Target, a DUF480 domain-containing protein from bacteria: KFAHRFCNTEFGNLQLTEQQRAIICLMLLRGPQTPGELRTRSNRLAEFNNVTEVESALNALISAEHVIKHPREPGKRESRYSHLFADPQSAI

Starting binder, a nanobody: QVQLVESGGGLVQPGRSLRLSCAASGYLGSHAYVAWYRQAPGKQRELVASIYIDYGAYYADSVKGRFTISRDNGKNTVYLQMNSLKPEDTAVYYCNVGGKRYWGQGTQVTVSS

Residues are numbered sequentially along each chain. Every structure and every ranking described here is a computer prediction, not a laboratory measurement.

The site on the target combines two strand stretches (I68 and K69, S82 and H83) with the loops around them and a short helical stretch near S90 and A91. It offers nonpolar surface at P32, P71 and L84, and charge at E65, E73 and R80.

In the starting model, all three CDRs of the nanobody take part. In CDR1, Y27 packs against S90, and Y33 against I68 and L84. In CDR2, Y52 sits on H70 and S82 and hydrogen-bonds to the backbone of H83. Y55 covers P32, H70 and R80 and hydrogen-bonds to E73, while Y58 rests on P71. In CDR3, R101 forms a salt bridge with E65.

## G99S in CDR3

This change gives a small glycine in the CDR3 loop a short polar side chain. The design ranks lower than the starting sequence, which remains the parent sequence. G99 makes only light contact with the target's L84, and with serine there the model no longer settles on a binding arrangement it can trust. The contacts don't explain why so small a change matters.

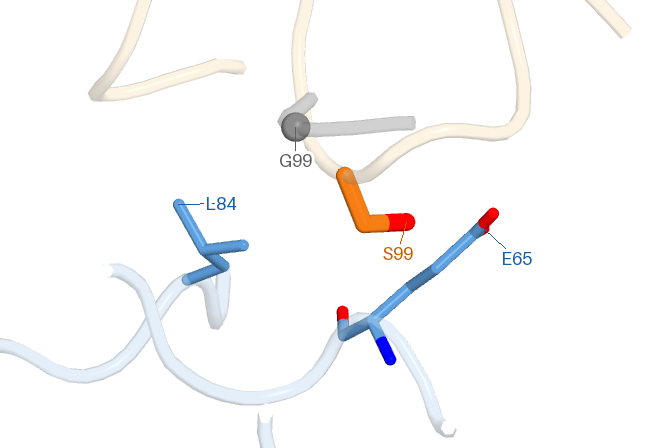
G99S in close-up, laid onto the earlier design's pose, with E65 and L84 of the target (old side chain gray, new one orange, target blue). Each close-up shows one of several predicted models, with close polar atoms joined by dashes; the text goes by what most predictions agree on, which may be fewer bonds.

## Y33R/G98R/K100P across CDR1 and CDR3

Two arginines come in, one for a CDR1 tyrosine and one for a CDR3 glycine, and a proline replaces a CDR3 lysine. The modelled interaction gets weaker, so the parent sequence stays. Y33 had packed on I68 and L84, while G98 and K100 only grazed L84 and E65. None of the three new residues has a reliable placement. Swapping an aromatic ring for a charged chain beside nonpolar I68 and L84 may hurt, but the three effects can't be separated.

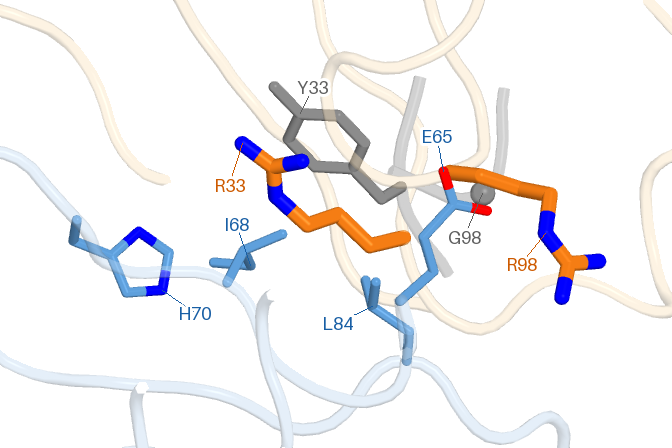
Y33R and G98R in close-up, with E65, I68, H70 and L84 of the target.

## Y52G/Y58V/K100F across CDR2 and CDR3

Here two CDR2 tyrosines shrink, to glycine and valine, and the CDR3 lysine becomes phenylalanine. This design is expected to be a weaker binder, and the parent sequence is kept. Y52 had supplied packing on H70 and S82 plus the hydrogen bond to H83's backbone, and Y58 had covered P71. Glycine has no side chain to replace what Y52 did, which probably contributes. Again, the model finds no dependable pose, and no single change can be blamed.

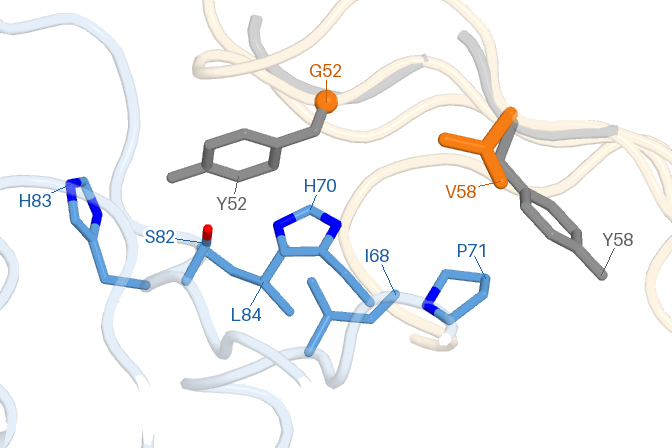
Y52G and Y58V in close-up, laid onto the earlier design's pose, with I68, H70, P71, S82, H83 and L84 of the target.

## Y58F in CDR2

This change removes only the hydroxyl from Y58. The predicted effect is close to nil, and the parent sequence carries on unchanged. Phenylalanine packs on P71 just as tyrosine did. The likely reading is that the ring does the work against this proline, and the hydroxyl adds little.

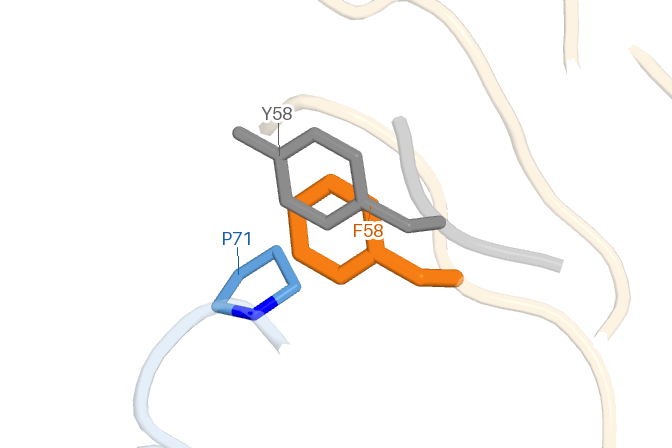
Y58F in close-up, with P71 of the target.

## A32P in CDR1

Alanine 32, next to Y33, becomes proline. The predicted effect is positive, and this design becomes the new parent sequence. A32 had no steady contact with the target, whereas the new proline packs on L84. A larger nonpolar side chain beside a leucine is a plausible source of the gain.

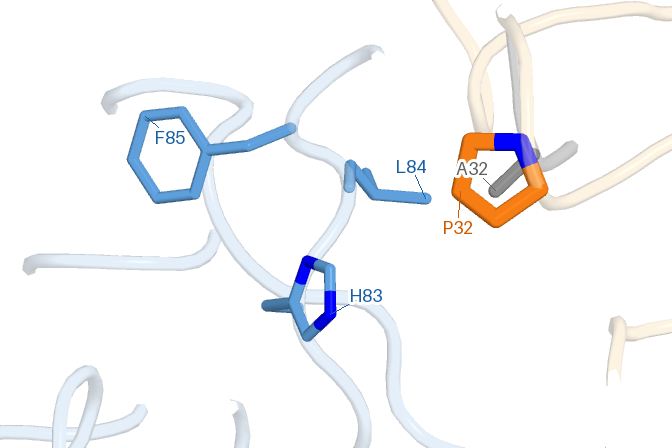
A32P in close-up, with H83, L84 and F85 of the target.

## S30Y in CDR1

A small serine in CDR1 gives way to a large aromatic. The design ranks level with its parent, so the change is not carried forward. The backbone pairing between position 30 and the target's D87 survives, and the new ring packs on A91. Meanwhile the binder's Y27 loses its packing on S90. One contact seems to be traded for another, which would fit the flat result.

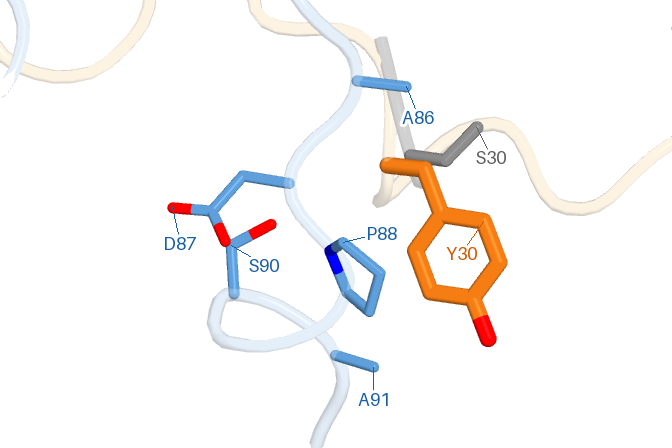
S30Y in close-up, with A86, D87, P88, S90 and A91 of the target.

## Y55F in CDR2

Y55 loses its hydroxyl and keeps its ring. The modelled interaction is neither stronger nor weaker, and the parent sequence stays. Both versions pack on the target's P32, H70 and R80. In this parent's model the tyrosine shows no hydrogen bond, so there is little for phenylalanine to lose.

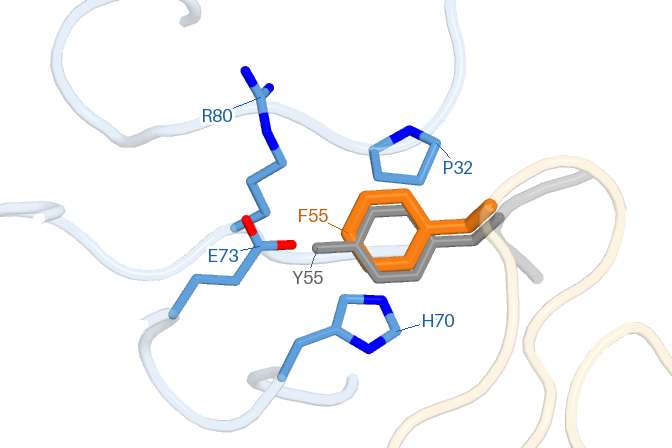
Y55F in close-up, with P32, H70, E73 and R80 of the target.

## G29Y in CDR1

Glycine 29 becomes tyrosine. Predicted binding is about the same, and the parent sequence is retained. G29 only brushes S90, while the new ring packs on A91. K100's backbone also gains a hydrogen bond to E65, but Y27 again gives up S90. As with the tyrosine at position 30, gains and losses appear to cancel.

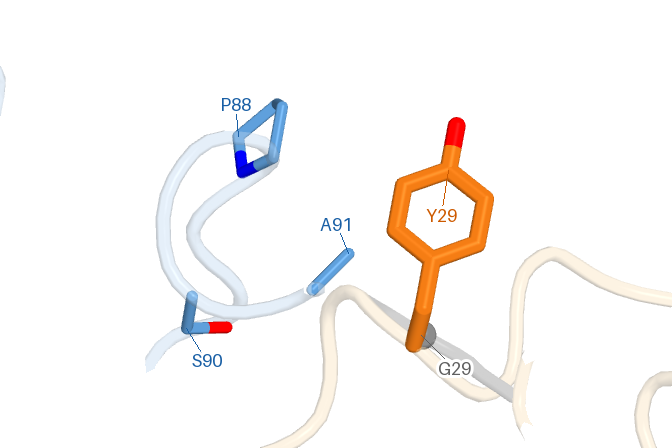
G29Y in close-up, with P88, S90 and A91 of the target.

## K100P in CDR3

The CDR3 lysine is replaced by proline, this time alone. The design ranks higher and becomes the new parent sequence. K100 had no steady contact with the target, while P100 packs on E65. The lysine's charge was evidently not finding a firm partner here, so a compact nonpolar residue may cost nothing and add a little contact.

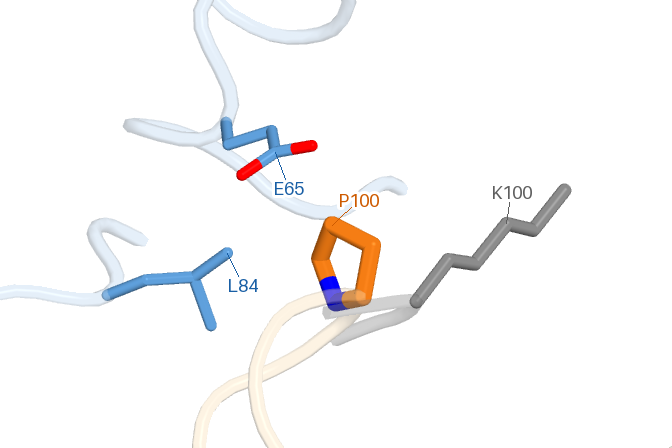
K100P in close-up, with E65 and L84 of the target.

## G98R in CDR3

Glycine 98 becomes arginine, also on its own. The modelled interaction gets much weaker, and the parent sequence is kept. At first sight the new contacts look attractive: R98 hydrogen-bonds to E65's backbone and to H66, and packs on L84. But the binder's P32 loses L84, Y52 loses the target's P32, and R101 loses its hydrogen bond to E65's backbone. Arginine's bulk probably disturbs neighbours that were already well placed.

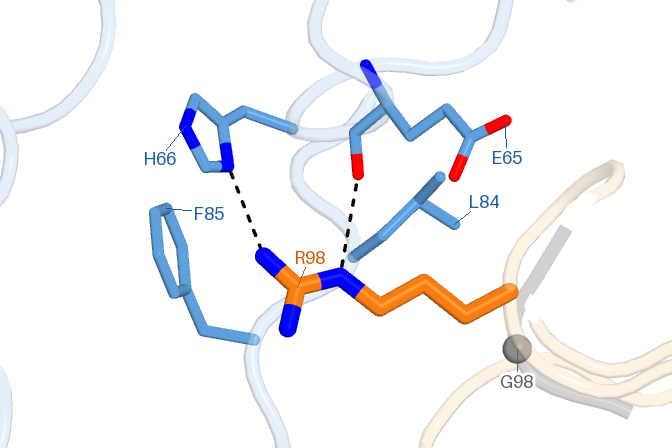
G98R in close-up, with E65, H66, L84 and F85 of the target.

## G29P/G99D/R101W across CDR1 and CDR3

Proline enters CDR1, while CDR3 gains an aspartate and trades its arginine for tryptophan. This design is expected to be a far weaker binder, and the parent sequence stands. R101 had held E65 by a salt bridge and a hydrogen bond to its backbone, while G29 and G99 touched S90 and L84 only lightly. No trustworthy pose remains. Removing a positive charge near E65 and adding a negative one is a likely problem, though the trio can't be untangled.

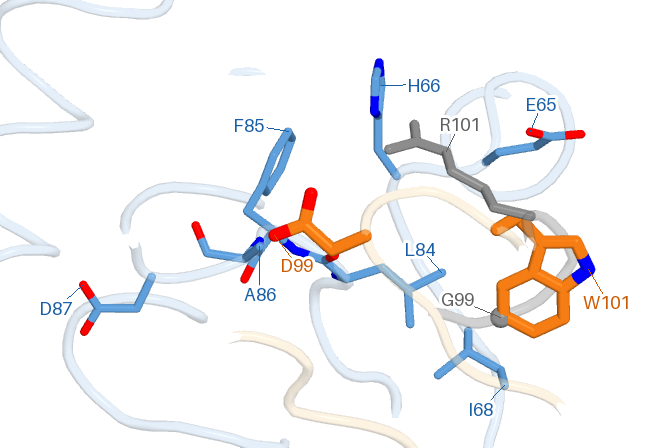
R101W and G99D in close-up, laid onto the earlier design's pose, with E65, H66, I68, L84, F85, A86 and D87 of the target.

## Y33T/Y58F/G99S across all three CDRs

Threonine replaces the CDR1 tyrosine, Y58 loses its hydroxyl, and serine takes the place of G99. The predicted effect is positive, and this design becomes the parent sequence.

The whole pose shifts. T33's side chain hydrogen-bonds to H83's backbone and still packs on L84. F58 now reaches H70, P71, E73 and R80. S99 hydrogen-bonds to E65's backbone, pairs backbone to backbone with L84 and packs on it. The framework residue L47 picks up I68 and H70, and the binder's P32 moves from L84 to H83. In exchange, Y52 loses H70 and its bond to H83's backbone.

Y58F alone was neutral and G99S alone was unfavorable, both in earlier parents. The gain may therefore depend on the new pose, and no one change earns the credit.

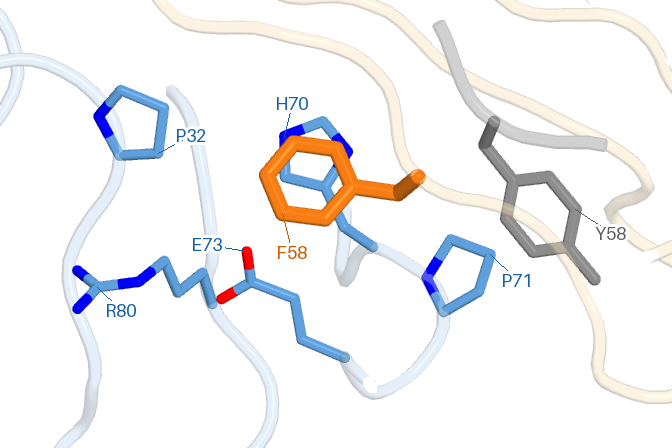
Y58F in close-up, with P32, H70, P71, E73 and R80 of the target.

## G29S in CDR1

Glycine 29 becomes serine, a modest step up in size. The design ranks about even with the parent sequence, which stays in place. G29 only skims S90, and S29 only skims S90 and A91. With so little contact either way, a flat result is unsurprising.

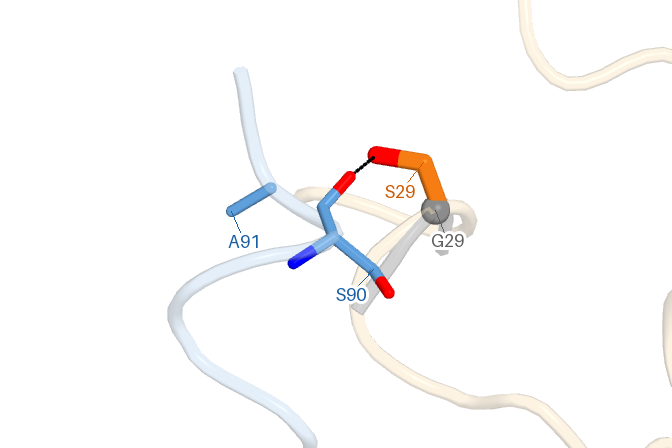
G29S in close-up, with S90 and A91 of the target.

## G29A/S30I/I53V across CDR1 and CDR2

Two neighbouring CDR1 residues become nonpolar, and a CDR2 isoleucine is trimmed to valine. The modelled interaction gets stronger, and the design takes over as parent sequence. A29 packs on A91, and its backbone hydrogen-bonds to S90. I30 keeps the backbone pairing with D87, adds a backbone hydrogen bond to S90 and packs on A86 and P88. V53 merely grazes S90, and R101 loses its packing on E65. Isoleucine's greasy side chain suits the nonpolar A86 and P88, but the three changes were not tested apart.

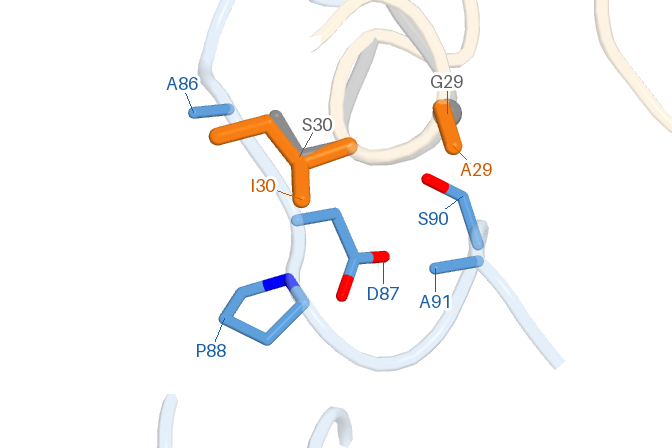
S30I and G29A in close-up, with A86, D87, P88, S90 and A91 of the target.

## Y59F in CDR2

Y59, beside F58, loses its hydroxyl. Predicted binding holds steady, and the parent sequence is unchanged. Either residue makes only faint contact with P71 and R72, so the hydroxyl seems to have no important job here.

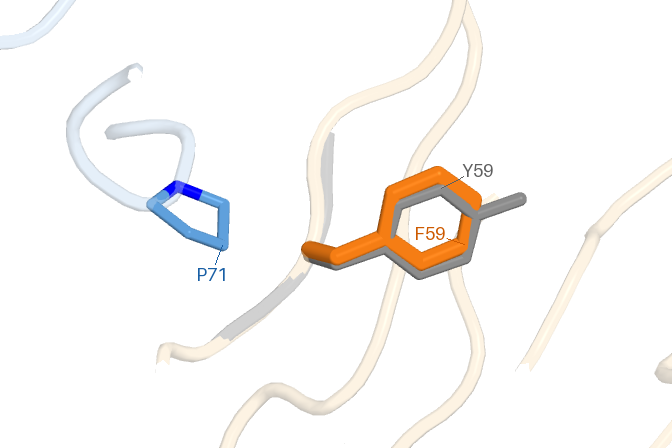
Y59F in close-up, with P71 of the target.

## Y55G in CDR2

Y55 is cut back to glycine, losing its entire side chain. The design ranks far lower, and the parent sequence is kept. Y55 had packed on the target's P32 and R80 and hydrogen-bonded to E73 and R80; G55 has no steady contact at all. The binder's I30 gains D87 and A91 and its P32 gains L84, but A29 loses S90 and A91, and I30 loses its bond to S90. Those gains apparently can't make up for the missing ring.

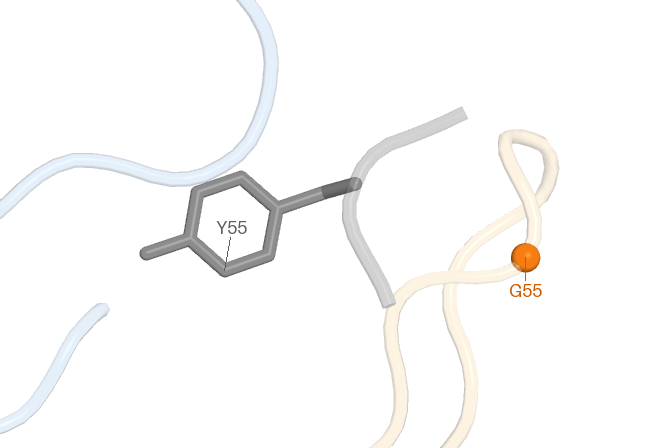
Y55G in close-up, with the old binder laid onto the new pose; no target residue lies close enough to be drawn.

## What this target wants from a binder

The best design overall is the one that gained G29A/S30I/I53V, and it is predicted to be a far stronger binder than the starting sequence: QVQLVESGGGLVQPGRSLRLSCAASGYLAIHPTVAWYRQAPGKQRELVASIYVDYGAFYADSVKGRFTISRDNGKNTVYLQMNSLKPEDTAVYYCNVGSPRYWGQGTQVTVSS

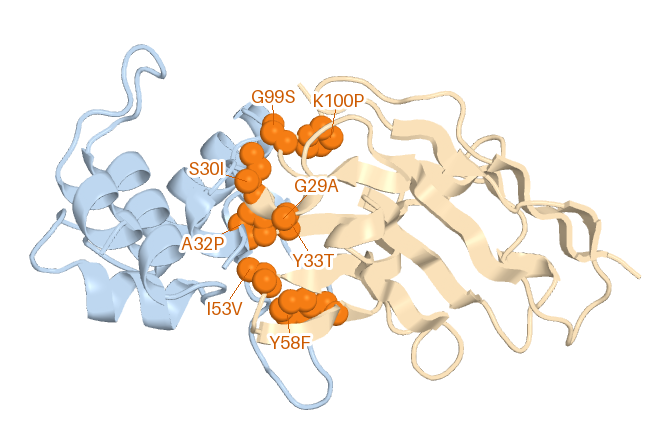
The whole final complex, target pale blue and binder pale orange, with the side chains that differ from the start as orange spheres.

The predictions favor a CDR2 rich in aromatic side chains. Position 55 is the clearest case: it needs a ring over the target's P32 and R80. Phenylalanine matched tyrosine in an earlier parent, but glycine was very costly. Position 58 also suits a ring, against P71 and its neighbours, with or without the hydroxyl. Tyrosine at 52 contacts P32, S82 and H83 in the final model, and its removal was tried only within a losing trio.

In CDR1, the predictions favor proline at 32. Alanine at 29 and isoleucine at 30 fit the surface from A86 to A91, though they arrived together with I53V. Tyrosine at either position brought no gain. Position 33 works as tyrosine or, in the shifted pose, as threonine; arginine appeared only in a losing trio.

CDR3 calls for restraint. Glycine at 98 is best left alone, since arginine there was strongly unfavorable despite its new bonds. Serine at 99 depends on context, losing alone and gaining within a trio. Proline at 100 helped by itself, although it also sat in a losing combination. Near E65, it seems wise to avoid adding negative charge. Replacing R101 is a doubtful move too, but that evidence comes from a combined design, and the final model no longer relies on R101 as a main contact.